# Sequence changes in an antibody Fv against a Peptidase A2 domain-containing protein

The target was a Peptidase A2 domain-containing protein from the Parcubacteria group; the sequence shown may be one domain of it.

Target: MKFDYLKQPNFRDPNKPWISRPVIPVALHYKDKRVKVFALVDSGADISLFHASLGQALGIDVTGGRKMTFFGISEGAGVEVYMHTIDLEVVGDSTSFEMEVGFTDSKGVGAILGQAGFFDHFHIKFERDKERVELTTASLH

Starting binder, an antibody Fv with each chain numbered sequentially from its first residue: VH: QVQLQQPGAELVKPGASVRLSCKASGYTFTDNFIYWVRQRPGQGLQSIGGIFVGNGAKNFNERFKTKATLTVDKSSSIAYLQLNSLTSEDSAVYYCTRAQLIFNYLYFAYWGQGTLVTVSA VL: DIQMTQTTSSLSASLGDRVTISCRASQDDKTPINWYQQKPDGTVKLLIYYDALPYSGVSSRFSGSGSGTDYSLTIKNLEQEDIATYFCQQHSNLKTTFGGGTKLEIK

Modelled complex:
């Protein structure tokens, strides 16, 4: 599957007000509920992260999950997250797969697809010069 | 607490320009978009465009690209919409709204009360 | 650009009723849609974001549903203060489009 990069504000460089990032549409499934969200494909993130409001929309008892603290995400003091298992769908793909994700109410945290689970399931090709990302399901032998 | 203050009304003549203000308080002004939305009498909401306050990045709905100019004064936390070459079709209520952005997804959680612009000879 | 269509411009219902307001996008942008309430005095509030989630402080009587191009807003146990016009909205590629609105009246 191929996705064009999405244009975002670039608050770091006043001479380049827009940047393009590998943000793709995904859906989170929990029981019979489904919520769509755009998420950044981020090879530098150890786990996938979503805002707690998305967990609440799925009917997840967010604070009932295993609590963890992650550093280097958005704050120097770390970010508290609650881990839950969901089914992830890449929108446009006919299949979903189970993975563990973190939910947090920390400000400034956008939706992130990290190494654990997501990069295990897909071979991911970034074509920065074409502003395009390609996902291919990883095969098991 | 988040507030967006707009003047209640502006009376202007056809062919003139007007600059509408939106004073923001209760949040970090530079980390957010301000969007402008108009509503002509008896009609629905029309988005004009938005400005990312921190770096001045702008976008406009196509019909407003030449009609509207968006600026900000960071030091006073005021966003401005300037409307040019006014006609009676520009008579409307003009709302400012603080937009929360999550990548390419955006929602308008906080709205000003609107400024009624009347274009009359 | 995406067009958002609300085919029902006006709807009449009784207190305590369950009402559903429909919205259709001209194409599946995959971006979540939002719903807004505009009171008769012109006050606008965000009701629903992420397709289905009531915003902070919004009554659980409001819910959203839908996927692809077809979306709806449901209001259960209709109250007098629910008299308003309801707009769906999609934001795609940094551009925002509203539906035409559905005016809800109490009969």
């Amino acid at each position: 599957m191929k996705f064009d990069y999405l244009k975002q504000p670039n608050f770091r460089d006043p001479n380049k007000p827009w940047i393009s990032r590998p943000v793709i549409p995904v859906a989170l499934h929990y029981k019979d509920k489904r919520v769509k969200v755009f998420a950044l494909v981020d090879s530098g993130a150890d786990i996938s992260l979503f805002h707690a409001s998305l967990g609440q929309a799925l009917g997840i008892d967010v604070t009932g999950g295993r609590k963890m603290t992650f550093f280097g995400i958005s704050e120097g003091a770390g970010v508290e997250v609650y881990m839950h298992t969901i089914d992830l769908e890449v929108v446009g793909d006919s299949t979903s797969f189970e993975m563990e994700v973190g939910f947090t109410d920390s400000k400034g945290v956008g939706a992130i697809l990290g190494q654990a689970g997501f990069f295990d399931h897909f071979h991911i090709k970034f074509e920065r010069d074409k502003e395009r990302v390609e996902l291919t399901t990883a095969s098991l032998h | 607490q988040v507030q967006l203050q707009q003047p209640g009304a502006e009376l202007v003549k056809p062919g003139a320009s007007v600059r509408l203000s939106c004073k923001a308080s209760g949040y970090t002004f530079t980390d957010n978009f301000i969007y402008w939305v108009r509503q002509r009498p008896g009609q629905g909401l029309q988005s004009i465009g938005g400005i990312f306050v921190g770096n001045g990045a702008k976008n406009f709905n196509e019909r407003f690209k030449t009609k509207a100019t968006l600026t900000v004064d960071k030091s006073s936390s005021i966003a401005y919409l300037q409307l040019n070459s006014l006609t009676s079709e520009d008579s409307a209520v003009y709302y400012c709204t603080r937009a929360q952005l999550i990548f390419n997804y955006l929602y308008f959680a906080y709205w000003g009360q609107g400024t009624l612009v009347t274009v009359s000879a | 650009d995406i067009q958002m269509t609300q085919t029902t411009s006006s709807l009449s219902a009784s207190l305590g009723d369950r009402v559903t307001i429909s919205c259709r996008a001209s194409q599946d942008d995959k971006t979540p849609i939002n719903w807004y309430q505009q009171k008769p005095d012109g006050t606008v509030k965000l009701l629903i974001y992420y397709d289905a989630l009531p915003y902070s402080g919004v009554s659980s009587r409001f819910s959203g549903s839908g996927s692809g191009t077809d979306y709806s807003l449901t209001i259960k146990n209709l109250e007098q203060e629910d008299i308003a016009t309801y707009f769906c909205q999609q934001h795609s590629n940094l551009k925002t489009t509203f539906g035409g609105g559905t005016k809800l009246e109490i009969k």

Every structure here was modelled, and every effect on binding rests on a computed judgement of the interface, not on an experiment.

1. The first variant carried light-chain S92->R in CDR-L3. In the starting design the model could not place S92 reliably against the target, so no contact could be assigned to it. With S92->R introduced, the predicted affinity of the binder for the target rose, and the mutation was carried forward. R92 was modelled in a salt bridge with the target's D4, on a strand near the N-terminus. The likely reason is charge: arginine can pair with an acidic residue, whereas serine cannot.

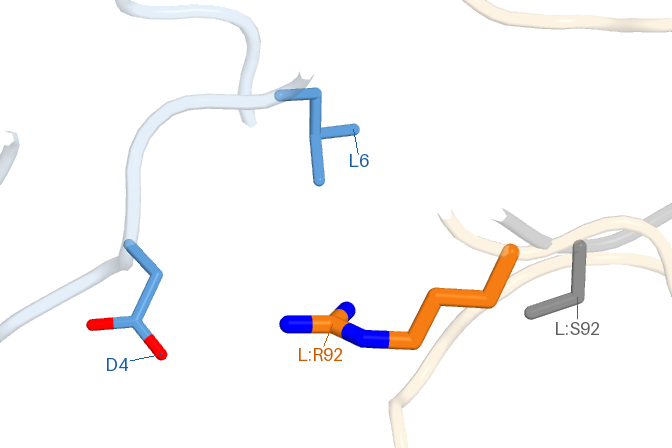
Close-up of light-chain S92->R with target residues D4 and L6; the old side chain is gray, the new one orange and the target's residues blue. These views use one predicted model apiece and draw its polar contacts as dashes; the discussion ignores those that don't recur across predictions.

2. The next variant changed the neighbouring CDR-L3 residue, light-chain H91->Q. In the parent, H91 came only marginally close to the target's F38. When H91->Q was applied to the binder, binding was predicted to go up, and Q91 joined the parent. Q91 itself held no lasting contact. Elsewhere, heavy-chain F103 gained packing against the target's V37, H51 and L54, while heavy-chain N104 lost contacts with L6 and K7, and light-chain P32 lost its packing on K36. The gain may therefore have been indirect, through the hydrophobic contacts of F103.

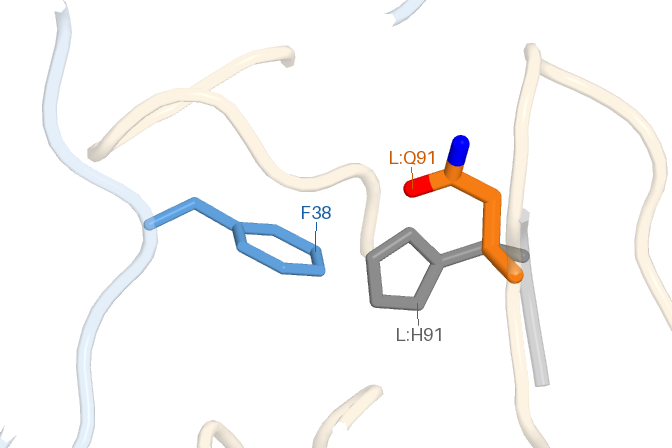
Close-up of light-chain H91->Q with target residue F38.

3. Heavy-chain F33->L altered CDR-H1. F33 packed against the target's P9 and W18, two strand residues that offer a ring-rich, nonpolar surface. Consider F33->L on this parent: it was predicted to worsen binding by a wide margin, and F33 was kept. L33 could not be positioned with confidence, so no replacement contacts could be read. Leucine is nonpolar too, but it is smaller and has no aromatic ring, which probably suited P9 and W18 less well.

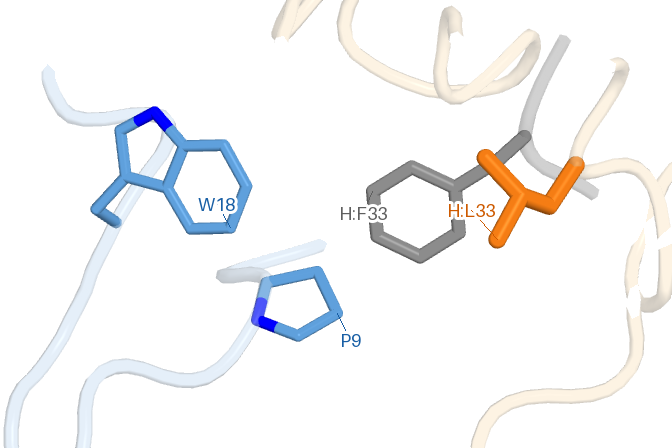
Close-up of heavy-chain F33->L with target residues P9 and W18.

4. Three light-chain mutations were then combined: K30->R + T31->F in CDR-L1 and N93->L in CDR-L3. K30 lay against the target's P25, V91 and G92, and T31 against F38. N93 packed on K7 and hydrogen-bonded to its backbone. In the K30->R + T31->F + N93->L variant, recognition of the target was predicted to be far poorer, and the parent stood. None of the three new residues had a reliable placement. Leucine cannot replace the side-chain hydrogen bond of N93, which may have contributed, but the combination did not show which mutation was responsible.

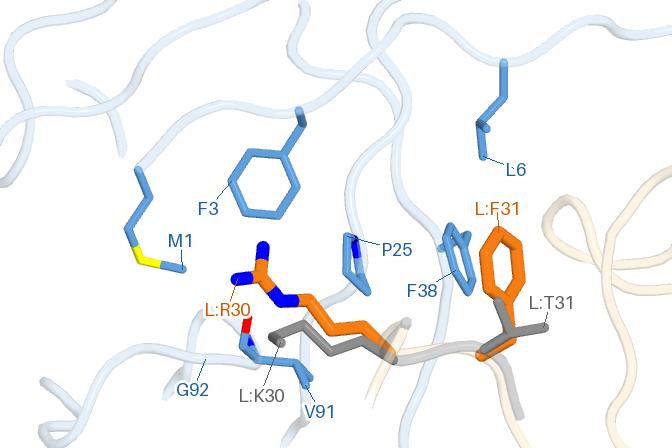
Close-up of light-chain K30->R and T31->F with target residues M1, F3, L6, P25, F38, V91 and G92.

5. Light-chain D51->L, in CDR-L2, replaced an acidic residue that formed a salt bridge with the target's K36. Honestly, the D51->L mutant looked like a large step backward in the prediction, and D51 was retained. L51 was not confidently placed against the target. The probable cause was loss of charge pairing: leucine is uncharged and offers nothing to balance the lysine.

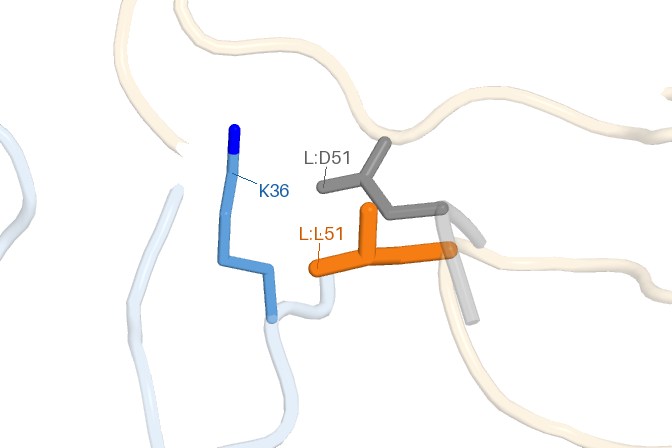
Close-up of light-chain D51->L with target residue K36.

6. Light-chain L94->F enlarged a CDR-L3 side chain that packed on the target's K7 and W18. With L94->F introduced, the predicted affinity of the binder for the target fell, though not drastically, and L94 stayed. F94 actually touched more of the target, reaching Q8 and P9 as well as K7 and W18. However, two hydrogen bonds disappeared elsewhere: heavy-chain N104 to Q8, and light-chain Y50 to the backbone of F38. The bulkier ring may have gained local packing at the expense of these polar contacts.

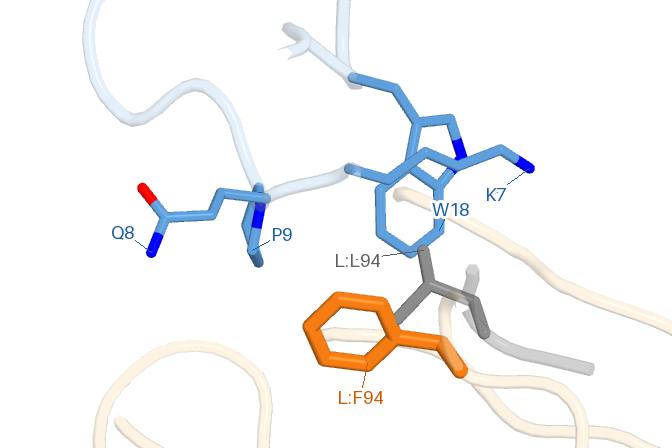
Close-up of light-chain L94->F with target residues K7, Q8, P9 and W18.

7. Light-chain N93->M tested position 93 alone. As before, the parent's N93 packed on the target's K7 and hydrogen-bonded to its backbone. When N93->M was applied to the binder, binding was predicted to go down sharply, so asparagine was kept. M93 had no dependable placement. Methionine, like leucine, lacks the amide that let asparagine hydrogen-bond here, which is the likely reason. The result also made N93->L a plausible contributor to the failure of the earlier triple variant, without proving it.

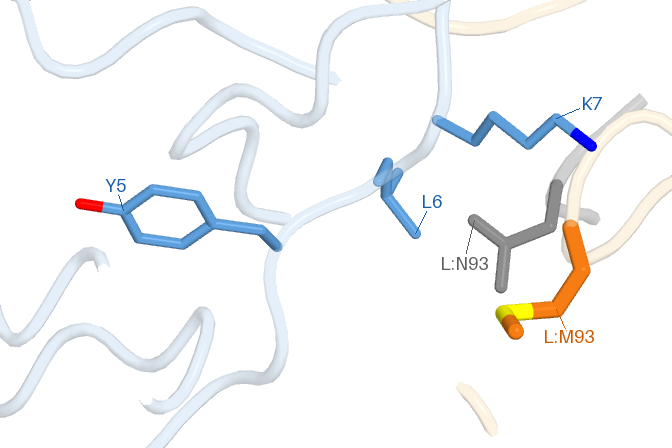
Close-up of light-chain N93->M, with the variant laid onto the earlier design's pose and target residues Y5, L6 and K7 drawn.

8. Heavy-chain N59->D introduced a negative charge in CDR-H2. N59 sat at the margin of the interface, making only slight contact with the target's W18. Consider N59->D, which was predicted to leave binding alone; the parent was not changed. D59 came near K7 instead, again only slightly. Opposite charges could in principle attract here, but no salt bridge was modelled, so the mutation probably had little to act on.

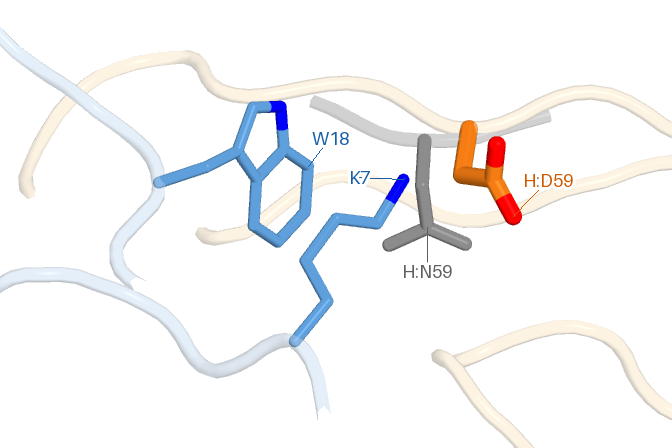
Close-up of heavy-chain N59->D with target residues K7 and W18.

9. The next variant joined heavy-chain N104->T in CDR-H3 to light-chain Y50->S + D51->I in CDR-L2. N104 hydrogen-bonded to the target's Q8 and to the backbone of F38, and packed on V23 and F38. Y50 packed on V37 and hydrogen-bonded to the backbone of F38, while D51 paired with K36. In the N104->T + Y50->S + D51->I variant, recognition of the target was predicted to be much poorer, and all three parent residues remained. None of the replacements was placed confidently. Loss of the charge at D51 probably mattered, since D51->L alone had also been harmful, but the shares of the other two could not be separated.

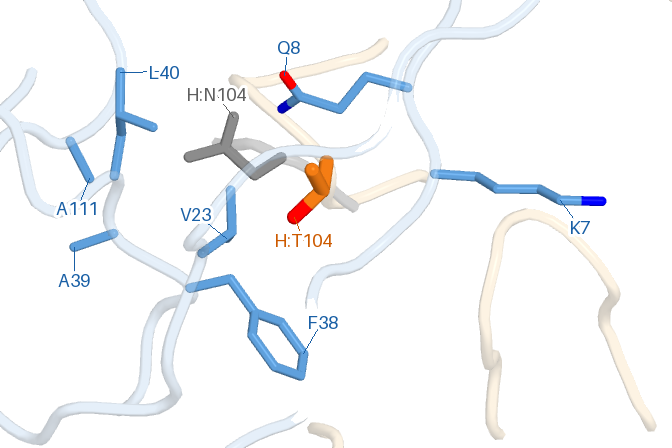
Close-up of heavy-chain N104->T with target residues K7, Q8, V23, F38, A39, L40 and A111.

10. Heavy-chain N32->D in CDR-H1 was combined with light-chain K30->R + P32->L in CDR-L1. N32 had no lasting target contact, K30 packed on P25, V91 and G92, and P32 packed on F38. Honestly, the N32->D + K30->R + P32->L mutant looked like an improvement in the prediction, and all three mutations entered the parent. R30 hydrogen-bonded to the backbone of K2 and packed on F3 and P25, while L32 covered both K36 and F38. The backbone of light-chain T31 also gained a hydrogen bond to K36, although Y50 lost its bond to F38. Better polar and nonpolar contacts from CDR-L1 may explain the gain, but no single mutation could be credited. D32 still touched nothing steadily.

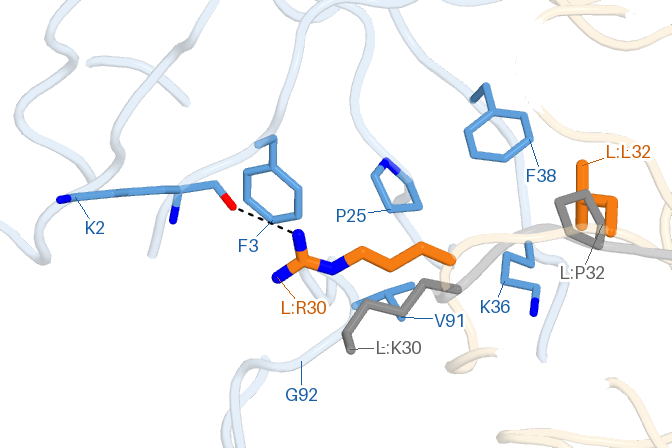
Close-up of light-chain K30->R and P32->L with target residues K2, F3, P25, K36, F38, V91 and G92.

11. Heavy-chain Q100->K placed a positive charge in CDR-H3, at a position without a stable target contact. With Q100->K introduced, the predicted affinity of the binder for the target held steady, and Q100 was kept. K100 also made no lasting contact. Elsewhere, light-chain D29 gained a salt bridge with the target's R34, while heavy-chain F103 lost packing on V37 and L54. These changes may have offset one another.

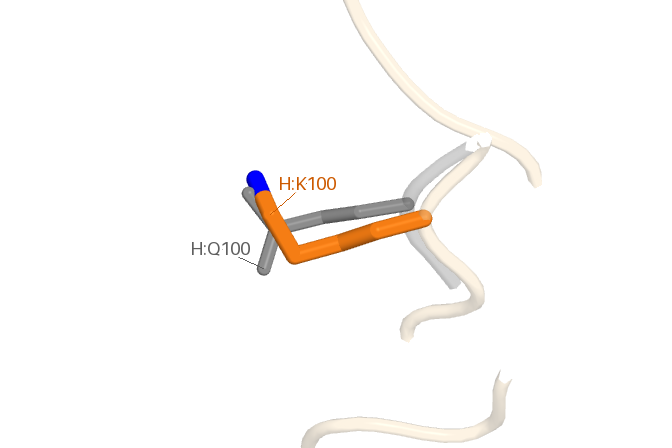
Close-up of heavy-chain Q100->K, with no target residue close enough to be drawn.

12. Heavy-chain F33->L was tried again, now on the improved parent, where F33 still packed on the target's P9 and W18. When F33->L was applied to this binder, binding was predicted to go down, less severely than before, and phenylalanine was retained. L33 made no stable contact. F103 lost its packing on V37, H51 and L54, despite new contacts from heavy-chain I102 to G110 and from N104 to L6 and the backbone of K7. Both trials fit the inference that this site favored an aromatic ring.

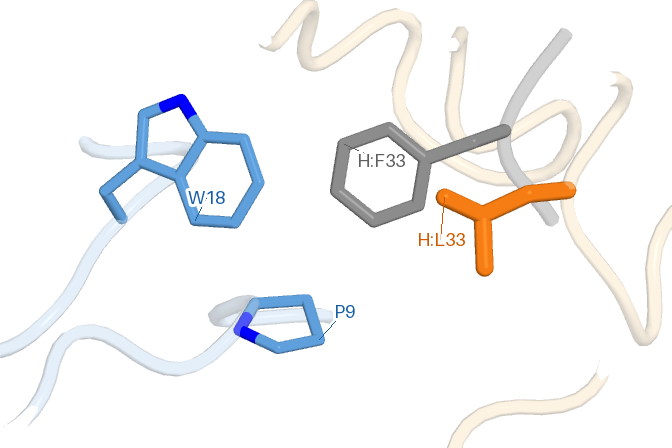
Close-up of heavy-chain F33->L, on the later parent, with target residues P9 and W18.

13. Heavy-chain Y105->G removed a large side chain from CDR-H3, where Y105 packed on the target's F38. Consider Y105->G, which was predicted to improve binding and became part of the parent. G105 retained only a marginal approach to F38, and light-chain Y50 lost its packing on V37. The listed contacts therefore did not explain the gain. Glycine's small size and flexibility may have let the loop settle differently, but that remained a guess.

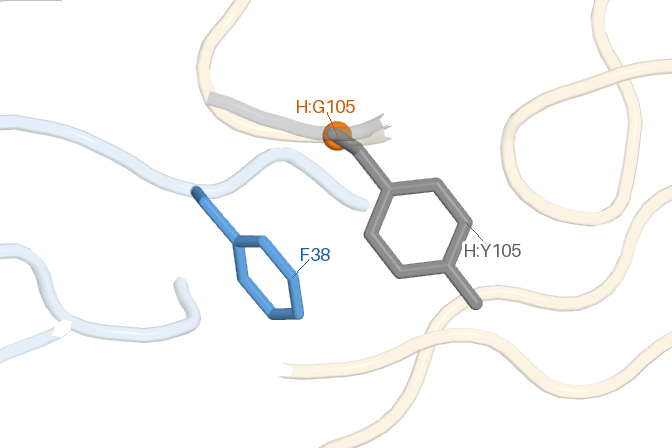
Close-up of heavy-chain Y105->G with target residue F38.

14. Heavy-chain N104->Y changed the adjacent CDR-H3 residue. N104 hydrogen-bonded to the target's Q8 and to the backbone of F38, and packed on V23 and F38. In the N104->Y variant, recognition of the target was predicted to be better, and Y104 was carried forward. Y104 packed on Q8, V23, F38 and L40, trading the asparagine's hydrogen bonds for broader contact. A large aromatic side chain probably suited this mostly nonpolar patch.

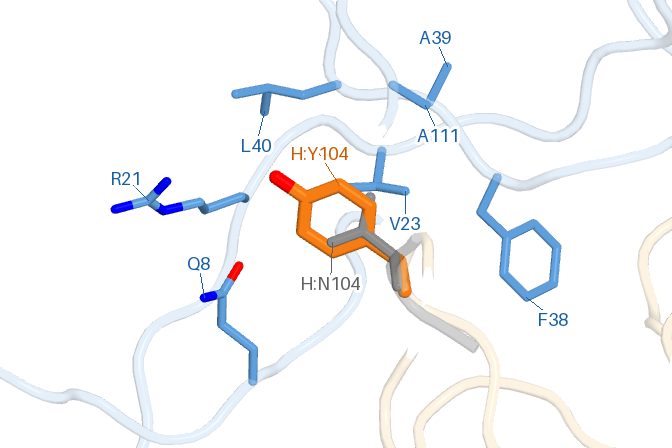
Close-up of heavy-chain N104->Y with target residues Q8, R21, V23, F38, A39, L40 and A111.

15. Heavy-chain Y104->I then replaced that tyrosine, which packed on the target's Q8, V23, F38 and L40. Honestly, the Y104->I mutant looked like a major step backward in the prediction, and Y104 was kept. I104 touched only V23. New packing of heavy-chain N59 on W18 and L101 on P9 did not compensate. Isoleucine is nonpolar but smaller and not aromatic, so it probably could not cover the same patch.

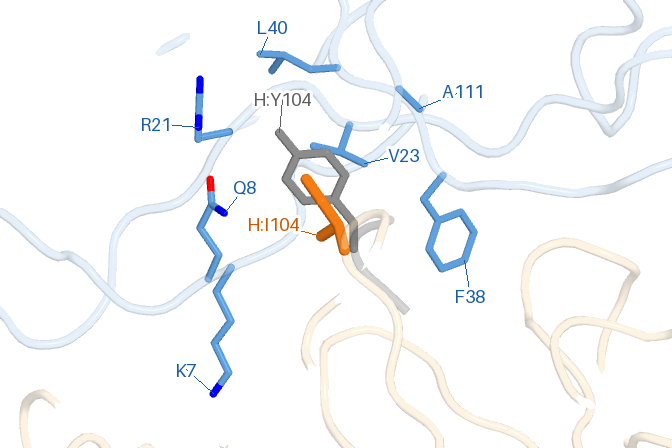
Close-up of heavy-chain Y104->I with target residues K7, Q8, R21, V23, F38, L40 and A111.

The overall best was therefore the parent containing heavy-chain N32->D + Y105->G + N104->Y and light-chain S92->R + H91->Q + K30->R + P32->L. Its predicted binding was far better than that of the starting design, and its interface was modelled with confidence.

Final binder: VH: QVQLQQPGAELVKPGASVRLSCKASGYTFTDDFIYWVRQRPGQGLQSIGGIFVGNGAKNFNERFKTKATLTVDKSSSIAYLQLNSLTSEDSAVYYCTRAQLIFYGLYFAYWGQGTLVTVSA VL: DIQMTQTTSSLSASLGDRVTISCRASQDDRTLINWYQQKPDGTVKLLIYYDALPYSGVSSRFSGSGSGTDYSLTIKNLEQEDIATYFCQQQRNLKTTFGGGTKLEIK

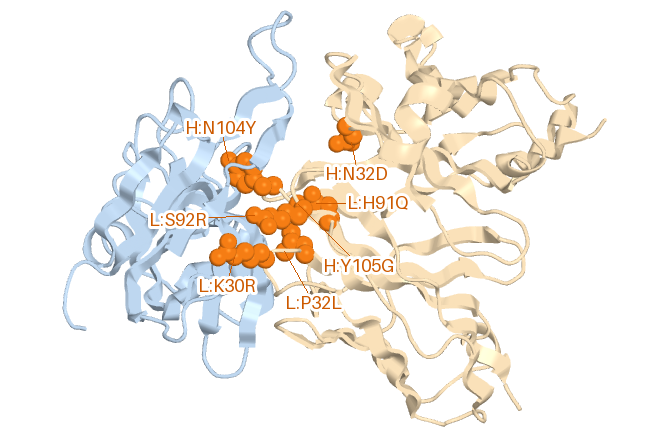
The whole final complex, with the target pale blue, the binder pale orange and the side chains that differ from the start shown as orange spheres.

For this target, the predictions favored a binder with aromatic heavy-chain residues and a light chain that met charged and polar groups. Heavy-chain position 33 called for phenylalanine against P9 and W18; leucine was unfavorable twice. Position 104 favored tyrosine over asparagine across Q8, V23, F38 and L40, and isoleucine was a poor substitute. Glycine was favored at 105, for reasons the contacts left unclear. Heavy-chain F52 and F103 also supplied nonpolar packing in the final model, but neither was mutated.

On the light chain, D51 was best kept acidic opposite K36, and N93 was best kept as asparagine to hydrogen-bond to the backbone of K7. Leucine at 94 was preferred to phenylalanine. R30 and L32 made useful-looking contacts, but they arrived together with heavy-chain D32, so their separate values remained unknown. R92 was favored when introduced, yet its salt bridge with D4 was not among the confident contacts of the final model. The predictions advised against uncharged, nonpolar residues at 51, nonpolar residues at 93, and the loss of aromatic rings at heavy-chain 33 and 104. They also showed that extra contact alone was not enough: F94 touched more of the target and still fared worse.